Q: The target is a bacterial DUF6876 domain-containing protein: MEQKEQLTPTQILNSLHGFIGSEQFYRIYPNVIITEGVKFLCDQANCFWLIDCIYSYQTIKKVAVETFQVIDLTVDLANHTGLIVVTDGNEVELMRQELEFTDFPLSQIRLYYTDSTVLLPREY

The starting binder is a nanobody, numbered sequentially along its chain: QVQLQESGGGLVQPGGSLRLSCAASGTTVSKNHMGWYRQAPGKERELVASILSDGSTNYAESVEGRFTISRDNVKNTLYLQMNSLKPEDTAMYYCRDISRGSWGQGTQVTVSS

Structure prediction before any mutation:
Amino acid sequence: MEQKEQLTPTQILNSLHGFIGSEQFYRIYPNVIITEGVKFLCDQANCFWLIDCIYSYQTIKKVAVETFQVIDLTVDLANHTGLIVVTDGNEVELMRQELEFTDFPLSQIRLYYTDSTVLLPREY
Amino acid sequence: QVQLQESGGGLVQPGGSLRLSCAASGTTVSKNHMGWYRQAPGKERELVASILSDGSTNYAESVEGRFTISRDNVKNTLYLQMNSLKPEDTAMYYCRDISRGSWGQGTQVTVSS
């Protein structure tokens, strides 16, 4: 029997709905702060690498100038591949990155980046 | 599963050059978002340079124009060419597949007069 230390994908998604604001913030980089909800996601889905990706995108000029960014990760769970697309608040694509391998457990997650803060849509 | 081994660090005079190498296995350098980070004593780890799967490159402002990230897809190796080195470039340098949680062991670069 496998040990159940982490929540299932469905349990993660259900728990994310409870994060509608944040009282604590966690600094990962000087210009990247995450909310309680994002930290929960990163702990449960082992996805701090996604925060590192967002950080790295801020060196891309056309990304960095946008004060509101939408980060969409989609995952082919069967093949363990993924796609990150960053758009502005008007659905204009700023960049994209294919992931040769990801073990991210959800088929989709959306994050916002604004005011140096990564947050869940419901926390915005 | 991902293994990264940095090399090429050393002691160099200000204005000098070094080329760092990162031999990778368990990840395909040409298909992934690869980066070099550095950590100076008493400071947080910072991204220095990255190369996206499409080959586009990005740099921290502090090194732009002086450092060049590149890759050799046949050898599955990532490089950082470091020119016009300054004492503030002194740090442990780490290679990374950014979309994975993996780090290399690091290679020390020391720039001193």
């Amino acid at each position: 029997m496998e040990q159940k230390e982490q929540l299932t994908p469905t349990q993660i998604l259900n728990s994310l709905h409870g994060f509608i604001g944040s009282e604590q913030f966690y600094r990962i980089y000087p210009n990247v702060i995450i909310t309680e909800g994002v930290k929960f996601l990163c702990d449960q889905a082992n996805c701090f690498w996604l925060i590192d990706c967002i950080y790295s995108y801020q060196t891309i000029k056309k990304v960095a100038v946008e004060t509101f960014q939408v980060i969409d990760l989609t995952v082919d769970l069967a093949n363990h591949t993924g796609l990150i697309v960053v758009t502005d608040g008007n659905e204009v694509e700023l960049m994209r990155q294919e992931l040769e391998f990801t073990d991210f457990p959800l088929s989709q997650i959306r994050l916002y980046y604004t005011d140096s803060t990564v947050l869940l849509p419901r926390e915005y | 599963q991902v293994q990264l081994q940095e090399s090429g660090g050393g002691l160099v005079q200000p204005g000098g050059s070094l080329r760092l190498s990162c031999a990778a296995s368990g990840t395909t350098v040409s298909k992934n978002h690869m980066g070099w980070y550095r950590q100076a004593p008493g400071k947080e780890r910072e991204l220095v340079a990255s190369i996206l799967s499409d080959g586009s490159t990005n740099y921290a402002e502090s090194v732009e124009g002086r450092f060049t990230i590149s890759r050799d897809n046949v050898k599955n190796t990532l490089y950082l060419q470091m020119n016009s080195l300054k004492p503030e470039d002194t740090a442990m340098y780490y290679c990374r597949d950014i979309s994975r949680g993996s780090w290399g062991q690091g290679t020390q670069v020391t720039v001193s007069s």

A: Every structure and binding effect here is a prediction, as none of these binders has been made or tested.

Q: True or false: K31P+S53L+R100G would cost the starting nanobody some predicted binding.

A: True, a great deal, and no reliable complex emerges. The changes remove Lys31's salt bridge to target Glu100 and Arg100's packing against target Phe101, while Ser53 had no steady contact. The starting design remains the running best, on which the next trial builds.

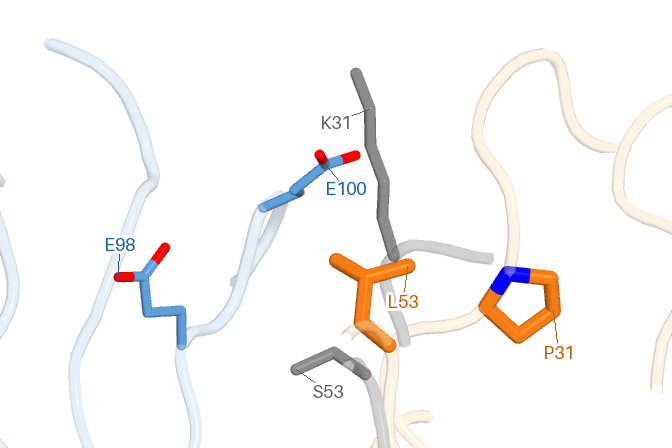
S53L and K31P near target Glu98 and Glu100, with old side chains gray, new ones orange and target residues blue. These views use one predicted model apiece and draw its polar contacts as dashes; the text goes by what most predictions agree on, which may be fewer bonds.

Q: Tell me what T28I+S50A+R100K does to predicted affinity.

A: Lowers it sharply, leaving the binding position uncertain. Isoleucine lacks the hydroxyl Thr28 offers target Glu100, alanine trims a residue grazing target Thr59, and lysine lacks Arg100's flat guanidinium, which may suit the ring of target Phe101.

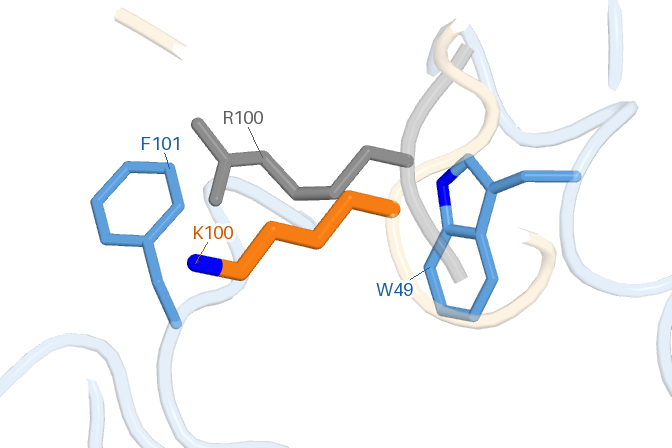
R100K beside target Trp49 and Phe101.

Q: Does R96K+I98T+G101R weaken the modelled interaction?

A: No, it tightens. In the binder's CDR3 loop, Lys96 keeps the salt bridge to target Asp52, and Thr98 sits more lightly than isoleucine against Asp52 and Cys53. Where glycine only brushed target Trp49, Arg101 packs against Trp49 and Asn46, hydrogen-bonds to the Asn46 backbone and pairs with Asp103. That added reach plausibly explains the gain. All three changes carry forward as the running best.

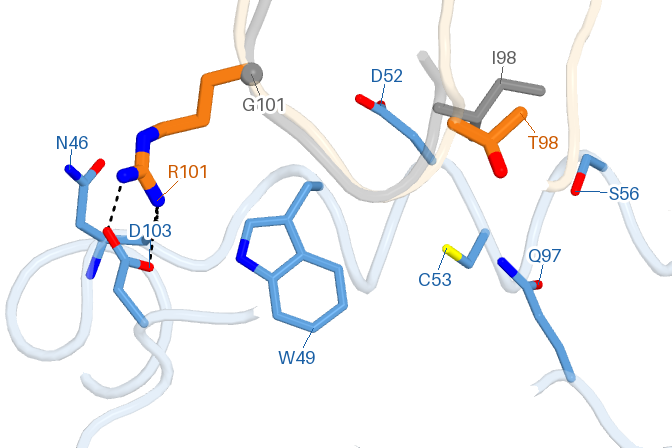
I98T and G101R among target Asn46, Trp49, Asp52, Cys53 and Asp103.

Q: Suppose H33L+T98I+S99Q were present. Would the nanobody be a poorer binder in the predictions?

A: Yes, a poorer one. Leu33 loses histidine's hydrogen bond to target Gln97 and its contact with Tyr57. Ile98 and Gln99 pack more extensively, but framework residues Tyr37 and Leu47 let go of target Tyr55, suggesting that a fuller CDR3 displaces the binder.

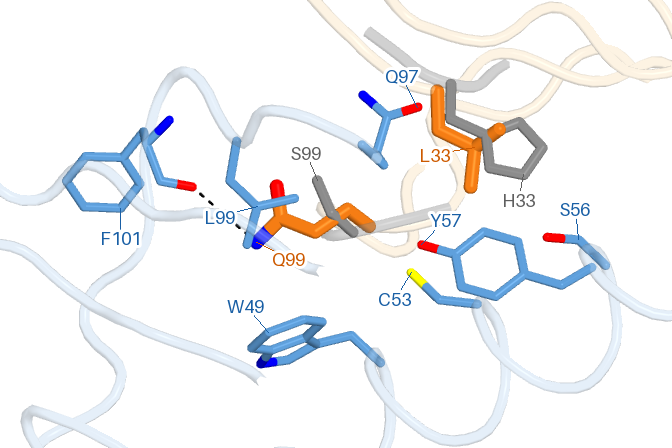
S99Q and H33L near target Trp49, Cys53, Tyr57 and Gln97.

Q: True or false: T28H+K31Y+N58F would cost some predicted binding.

A: True, the loss is large, and the binder has no dependable placement. Rings replace Thr28 and Lys31, which both contact target Glu100, and Asn58, which lies against target Thr59 and Ile60. They may be too bulky there.

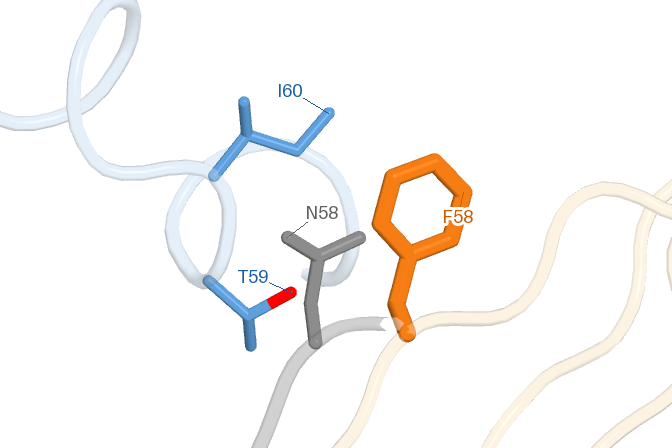
N58F beside target Thr59 and Ile60.

Q: What does N32M+S99T+R101Y do to computed affinity?

A: Lowers it greatly. Met32 loses asparagine's hydrogen bond to target Glu100, and binder Thr28 loses its own. Thr99 shifts from target Trp49 to Leu99. Uncharged Tyr101 keeps only the packing on target Asn46, giving up the salt bridge.

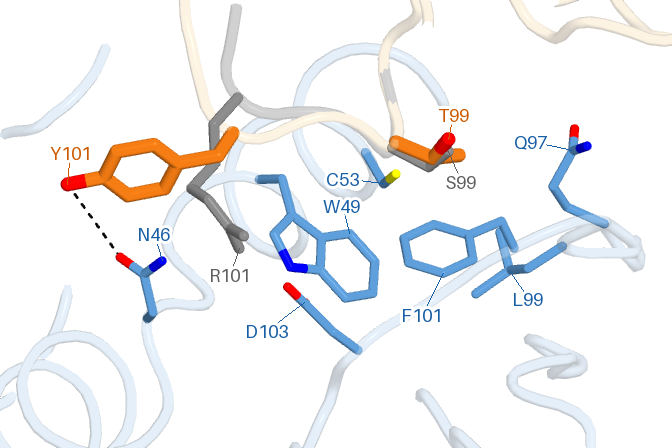
R101Y and S99T near target Asn46, Trp49, Leu99 and Asp103.

Q: Does T98W+S99F weaken the predicted interaction?

A: Yes, severely, with no convincing complex. The binder's small Thr98 and Ser99 sit against the target helix bearing Trp49 and Cys53, where two aromatic rings probably lack room.

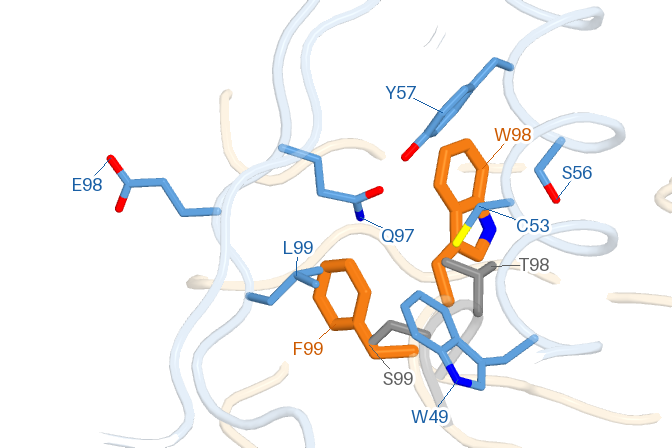
S99F and T98W near target Trp49, Cys53 and Gln97.

Q: Suppose H33L+K96R were present. Would you expect a poorer binder?

A: No, about as good as before. Leu33 gives up the hydrogen bond to target Gln97 but still packs on Gln97 and Tyr57. Arg96 keeps the salt bridge to target Asp52 and adds packing. The effects may be small or may cancel, and the running best stands.

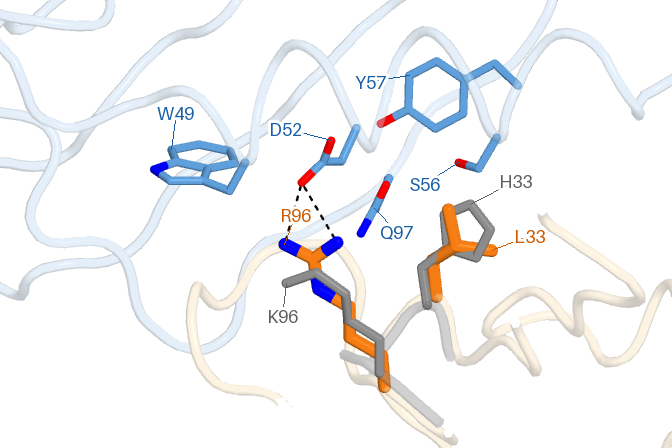
H33L and K96R near target Asp52, Tyr57 and Gln97.

Q: True or false: H33L+N58V+R101G would cost some modelled binding.

A: True, much is lost. Val58 keeps asparagine's contacts, but Leu33 trades target Tyr57 and Gln97 for Cys53, and Gly101 forfeits arginine's packing and polar bonds. Binder Glu64 also parts from target Lys61. Since H33L was tolerated alongside K96R, the missing arginine is a likely contributor.

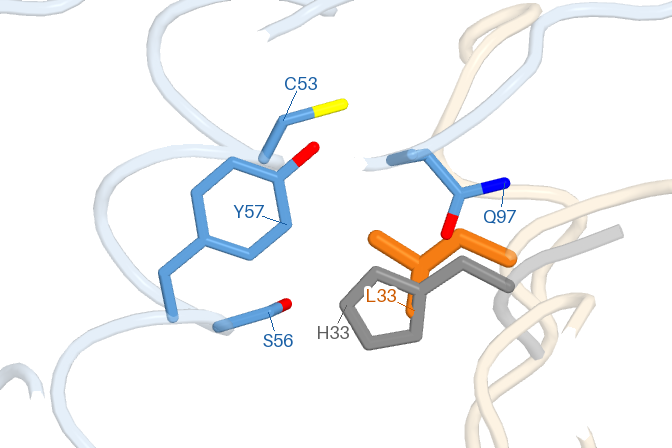
H33L among target Cys53, Ser56, Tyr57 and Gln97.

Q: Tell me what T28S+S99N+R100T does to predicted affinity.

A: Lowers it steeply. All three contacts fade: Ser28 no longer hydrogen-bonds to target Glu100, Asn99 only skims Trp49, and the shorter Thr100 leaves Phe101. Binder Lys31 regains a salt bridge to Glu100, apparently too little compensation.

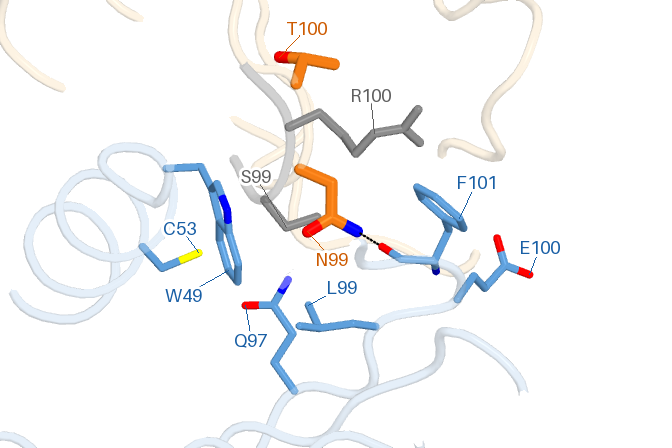
S99N and R100T near target Trp49, Glu100 and Phe101.

Q: Does N32Q+R101T weaken the computed interaction?

A: Yes, it weakens. Gln32 still hydrogen-bonds to target Glu100, now at its backbone. Thr101 keeps target Trp49 but loses Asn46 and Asp103, and the binder's salt bridge to Lys61 also goes. Length and charge seem useful at binder position 101.

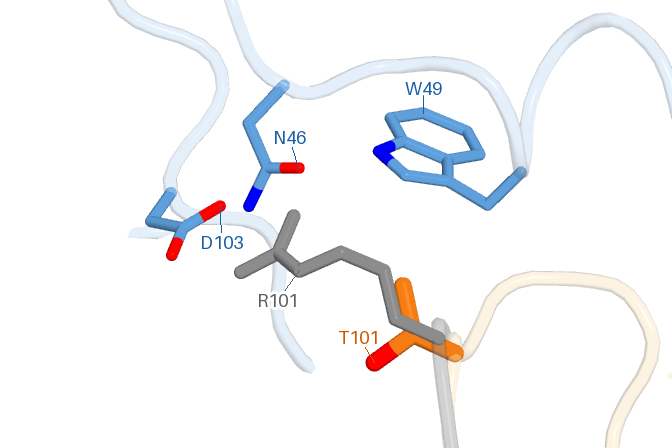
R101T near target Asn46, Trp49 and Asp103.

Q: With Y59F+R100K, would the predicted binder be poorer?

A: Yes, poorer. Phe59 grazes target Thr59 just as tyrosine did. Lys100 only brushes target Phe101, where arginine packed, and binder Thr28 loses its hydrogen bonds to Glu100. Positive charge alone may not suffice at binder position 100.

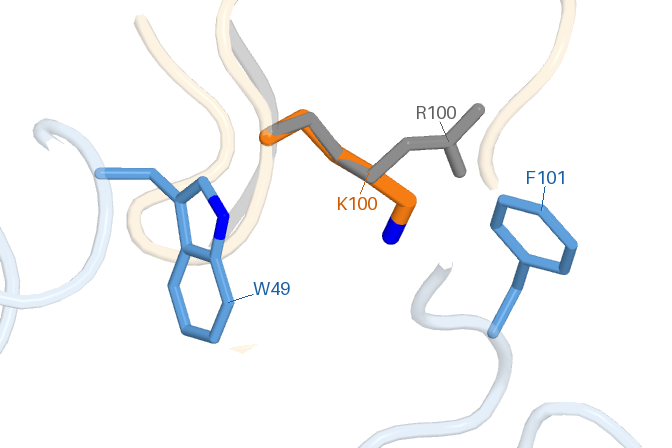
R100K beside target Trp49 and Phe101.

Q: True or false: S50T+S99V would cost some predicted binding.

A: False; it gains binding, and both changes join the running best. Val99 offers target Trp49 a compact nonpolar surface in place of serine's hydroxyl, while Thr50 lightly touches target Ser56 as well as Thr59. Binder His33 gains contacts with Cys53 and Ser56, and Leu52 packs on Gln97. Binder Thr28 and Asn32 release Glu100, so those hydrogen bonds appear dispensable.

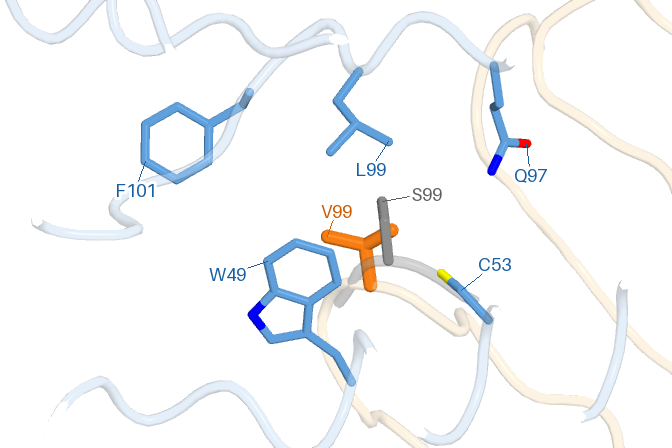
S99V among target Trp49, Cys53, Leu99 and Phe101.

Q: What does K31V+H33K+R100Y do to modelled affinity?

A: Lowers it drastically, and the docking becomes unreliable. Valine cannot make Lys31's salt bridge to target Glu100, and lysine may fit poorly where His33 hydrogen-bonds to target Ser56 and Gln97. Arg100 only grazes target Phe101 in the running best, so tyrosine's part is unclear.

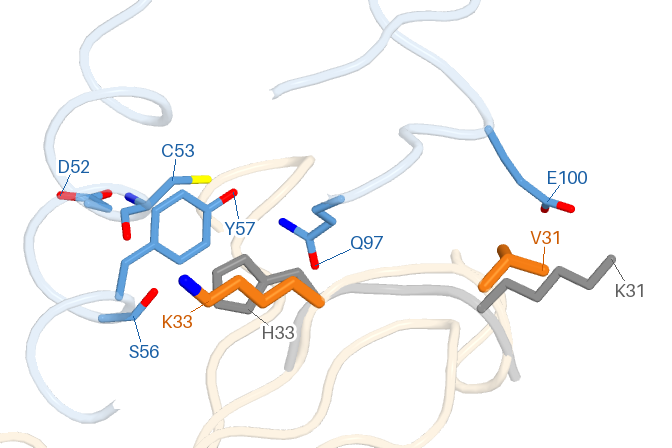
H33K and K31V, laid onto the earlier design's pose, near target Ser56, Gln97 and Glu100.

Q: Does T98I+V99T+R101G weaken the predicted interaction?

A: Yes, greatly. In the running best, Arg101 packs on target Phe48 and Trp49 and pairs with Asp52, and glycine surrenders nearly all of this. Thr99 slips from target Trp49 to Leu99, and several binder contacts with Gln97 vanish. Ile98 keeps threonine's partners, Asp52 and Cys53.

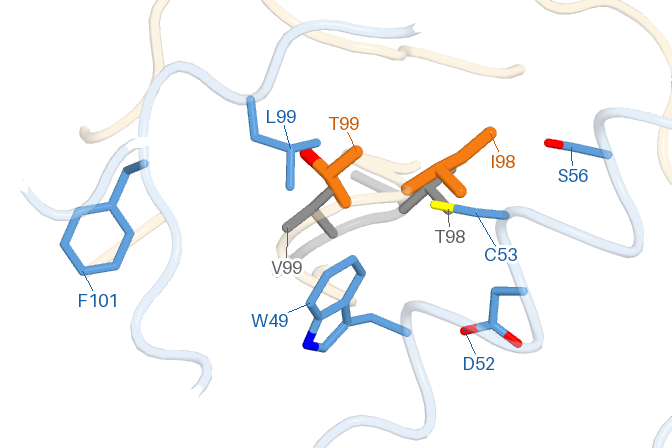
T98I and V99T near target Trp49, Asp52, Cys53 and Leu99.

Q: Suppose L52V+T98D+R101T were present. Would you expect a poorer binder?

A: Yes, far poorer, with no trustworthy placement. Valine shortens Leu52, which packs on target Tyr57 and Gln97. Asp98 would bring a negative charge beside target Asp52 just as Arg101's positive charge is removed, so repulsion is plausible.

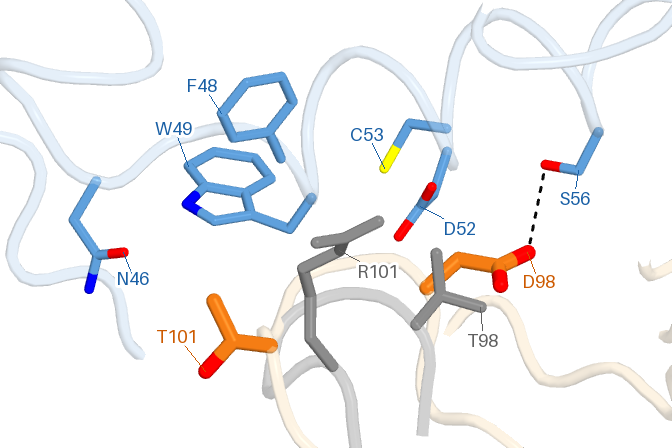
T98D and R101T near target Phe48, Trp49 and Asp52.

Q: True or false: H33N+T98I+R101G would cost some computed binding.

A: True, a large amount. Asn33 keeps only the hydrogen bond to target Gln97, without histidine's packing, and Gly101 makes no lasting contact. Ile98 still meets target Asp52 and Cys53, but binder Ser53 detaches from Gln97 and Glu98.

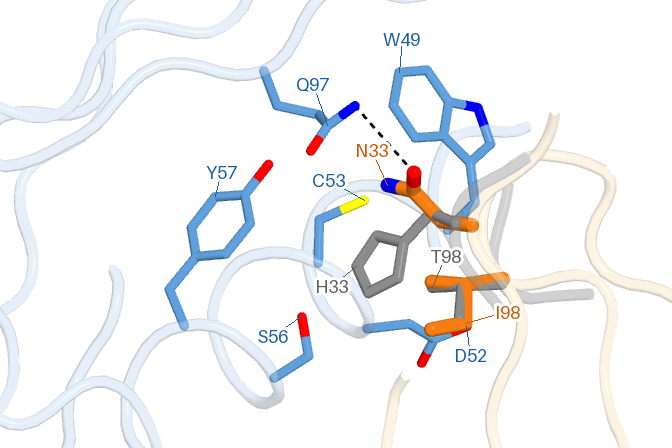
H33N and T98I near target Asp52, Cys53, Ser56 and Gln97.

Q: Tell me what V99T+R101G does to predicted affinity.

A: Lowers it. Thr99 packs on target Trp49 and Leu99, but Gly101 loses Phe48 and the Asp52 salt bridge. The drop is smaller than when T98I accompanied this pair, so threonine seems preferable at binder position 98 in this setting, although both residues contact the same partners.

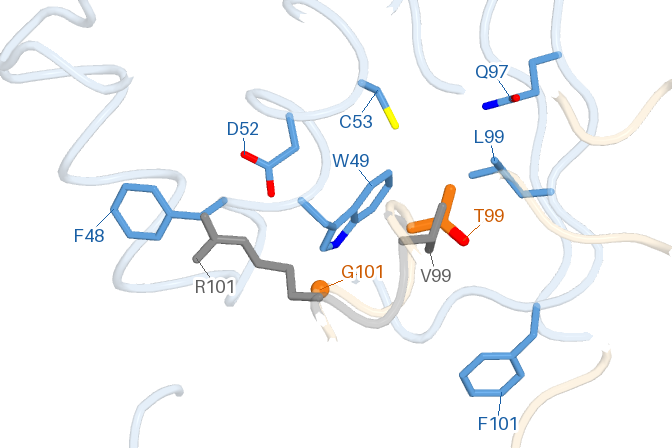
V99T and R101G near target Phe48, Trp49, Asp52 and Leu99.

Q: Does N58W+V99L weaken the modelled interaction?

A: Yes, heavily, and no credible complex forms. Both changes enlarge side chains already touching the target, Asn58 at Thr59 and Ile60, and Val99 at Trp49. Crowding at either site could be responsible.

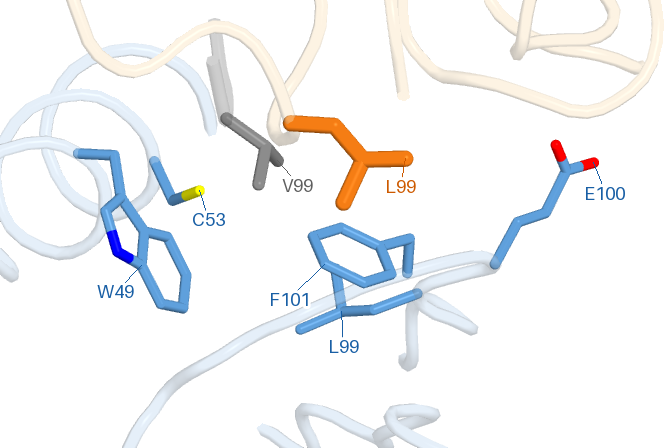
V99L near target Trp49, Cys53 and Leu99.

Q: Which design comes out best overall?

A: The one carrying S50T+R96K+I98T+S99V+G101R, predicted to bind far better than the start, with a confidently modelled interface: QVQLQESGGGLVQPGGSLRLSCAASGTTVSKNHMGWYRQAPGKERELVATILSDGSTNYAESVEGRFTISRDNVKNTLYLQMNSLKPEDTAMYYCKDTVRRSWGQGTQVTVSS

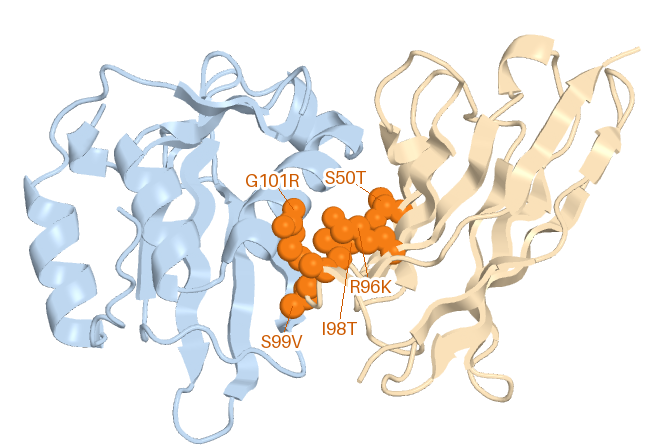
The final complex, with the target pale blue, the binder pale orange and side chains that differ from the start as orange spheres.

Q: What does this target want from a binder?

A: The predictions favor a CDR3 fitted to the target helix carrying Phe48, Trp49, Asp52 and Cys53. That means a positive residue at binder position 96, compact Thr98 and Val99, and Arg101 supplying both packing and charge. Every variant replacing Arg100 or Arg101 fares worse, though always with other changes present.

Around that core, they favor binder His33, Leu52 and Ser53 meeting target Gln97, with Lys31 and Glu64 paired to target Glu100 and Lys61. Framework Tyr37 and Leu47 hold target Tyr55, and a modestly sized residue at binder position 58 lies against Thr59 and Ile60.

They disfavor bulky side chains at binder positions 58, 98 and 99, negative charge near target Asp52, and short replacements for Arg101. Because the changes come in groups, these preferences remain inferences.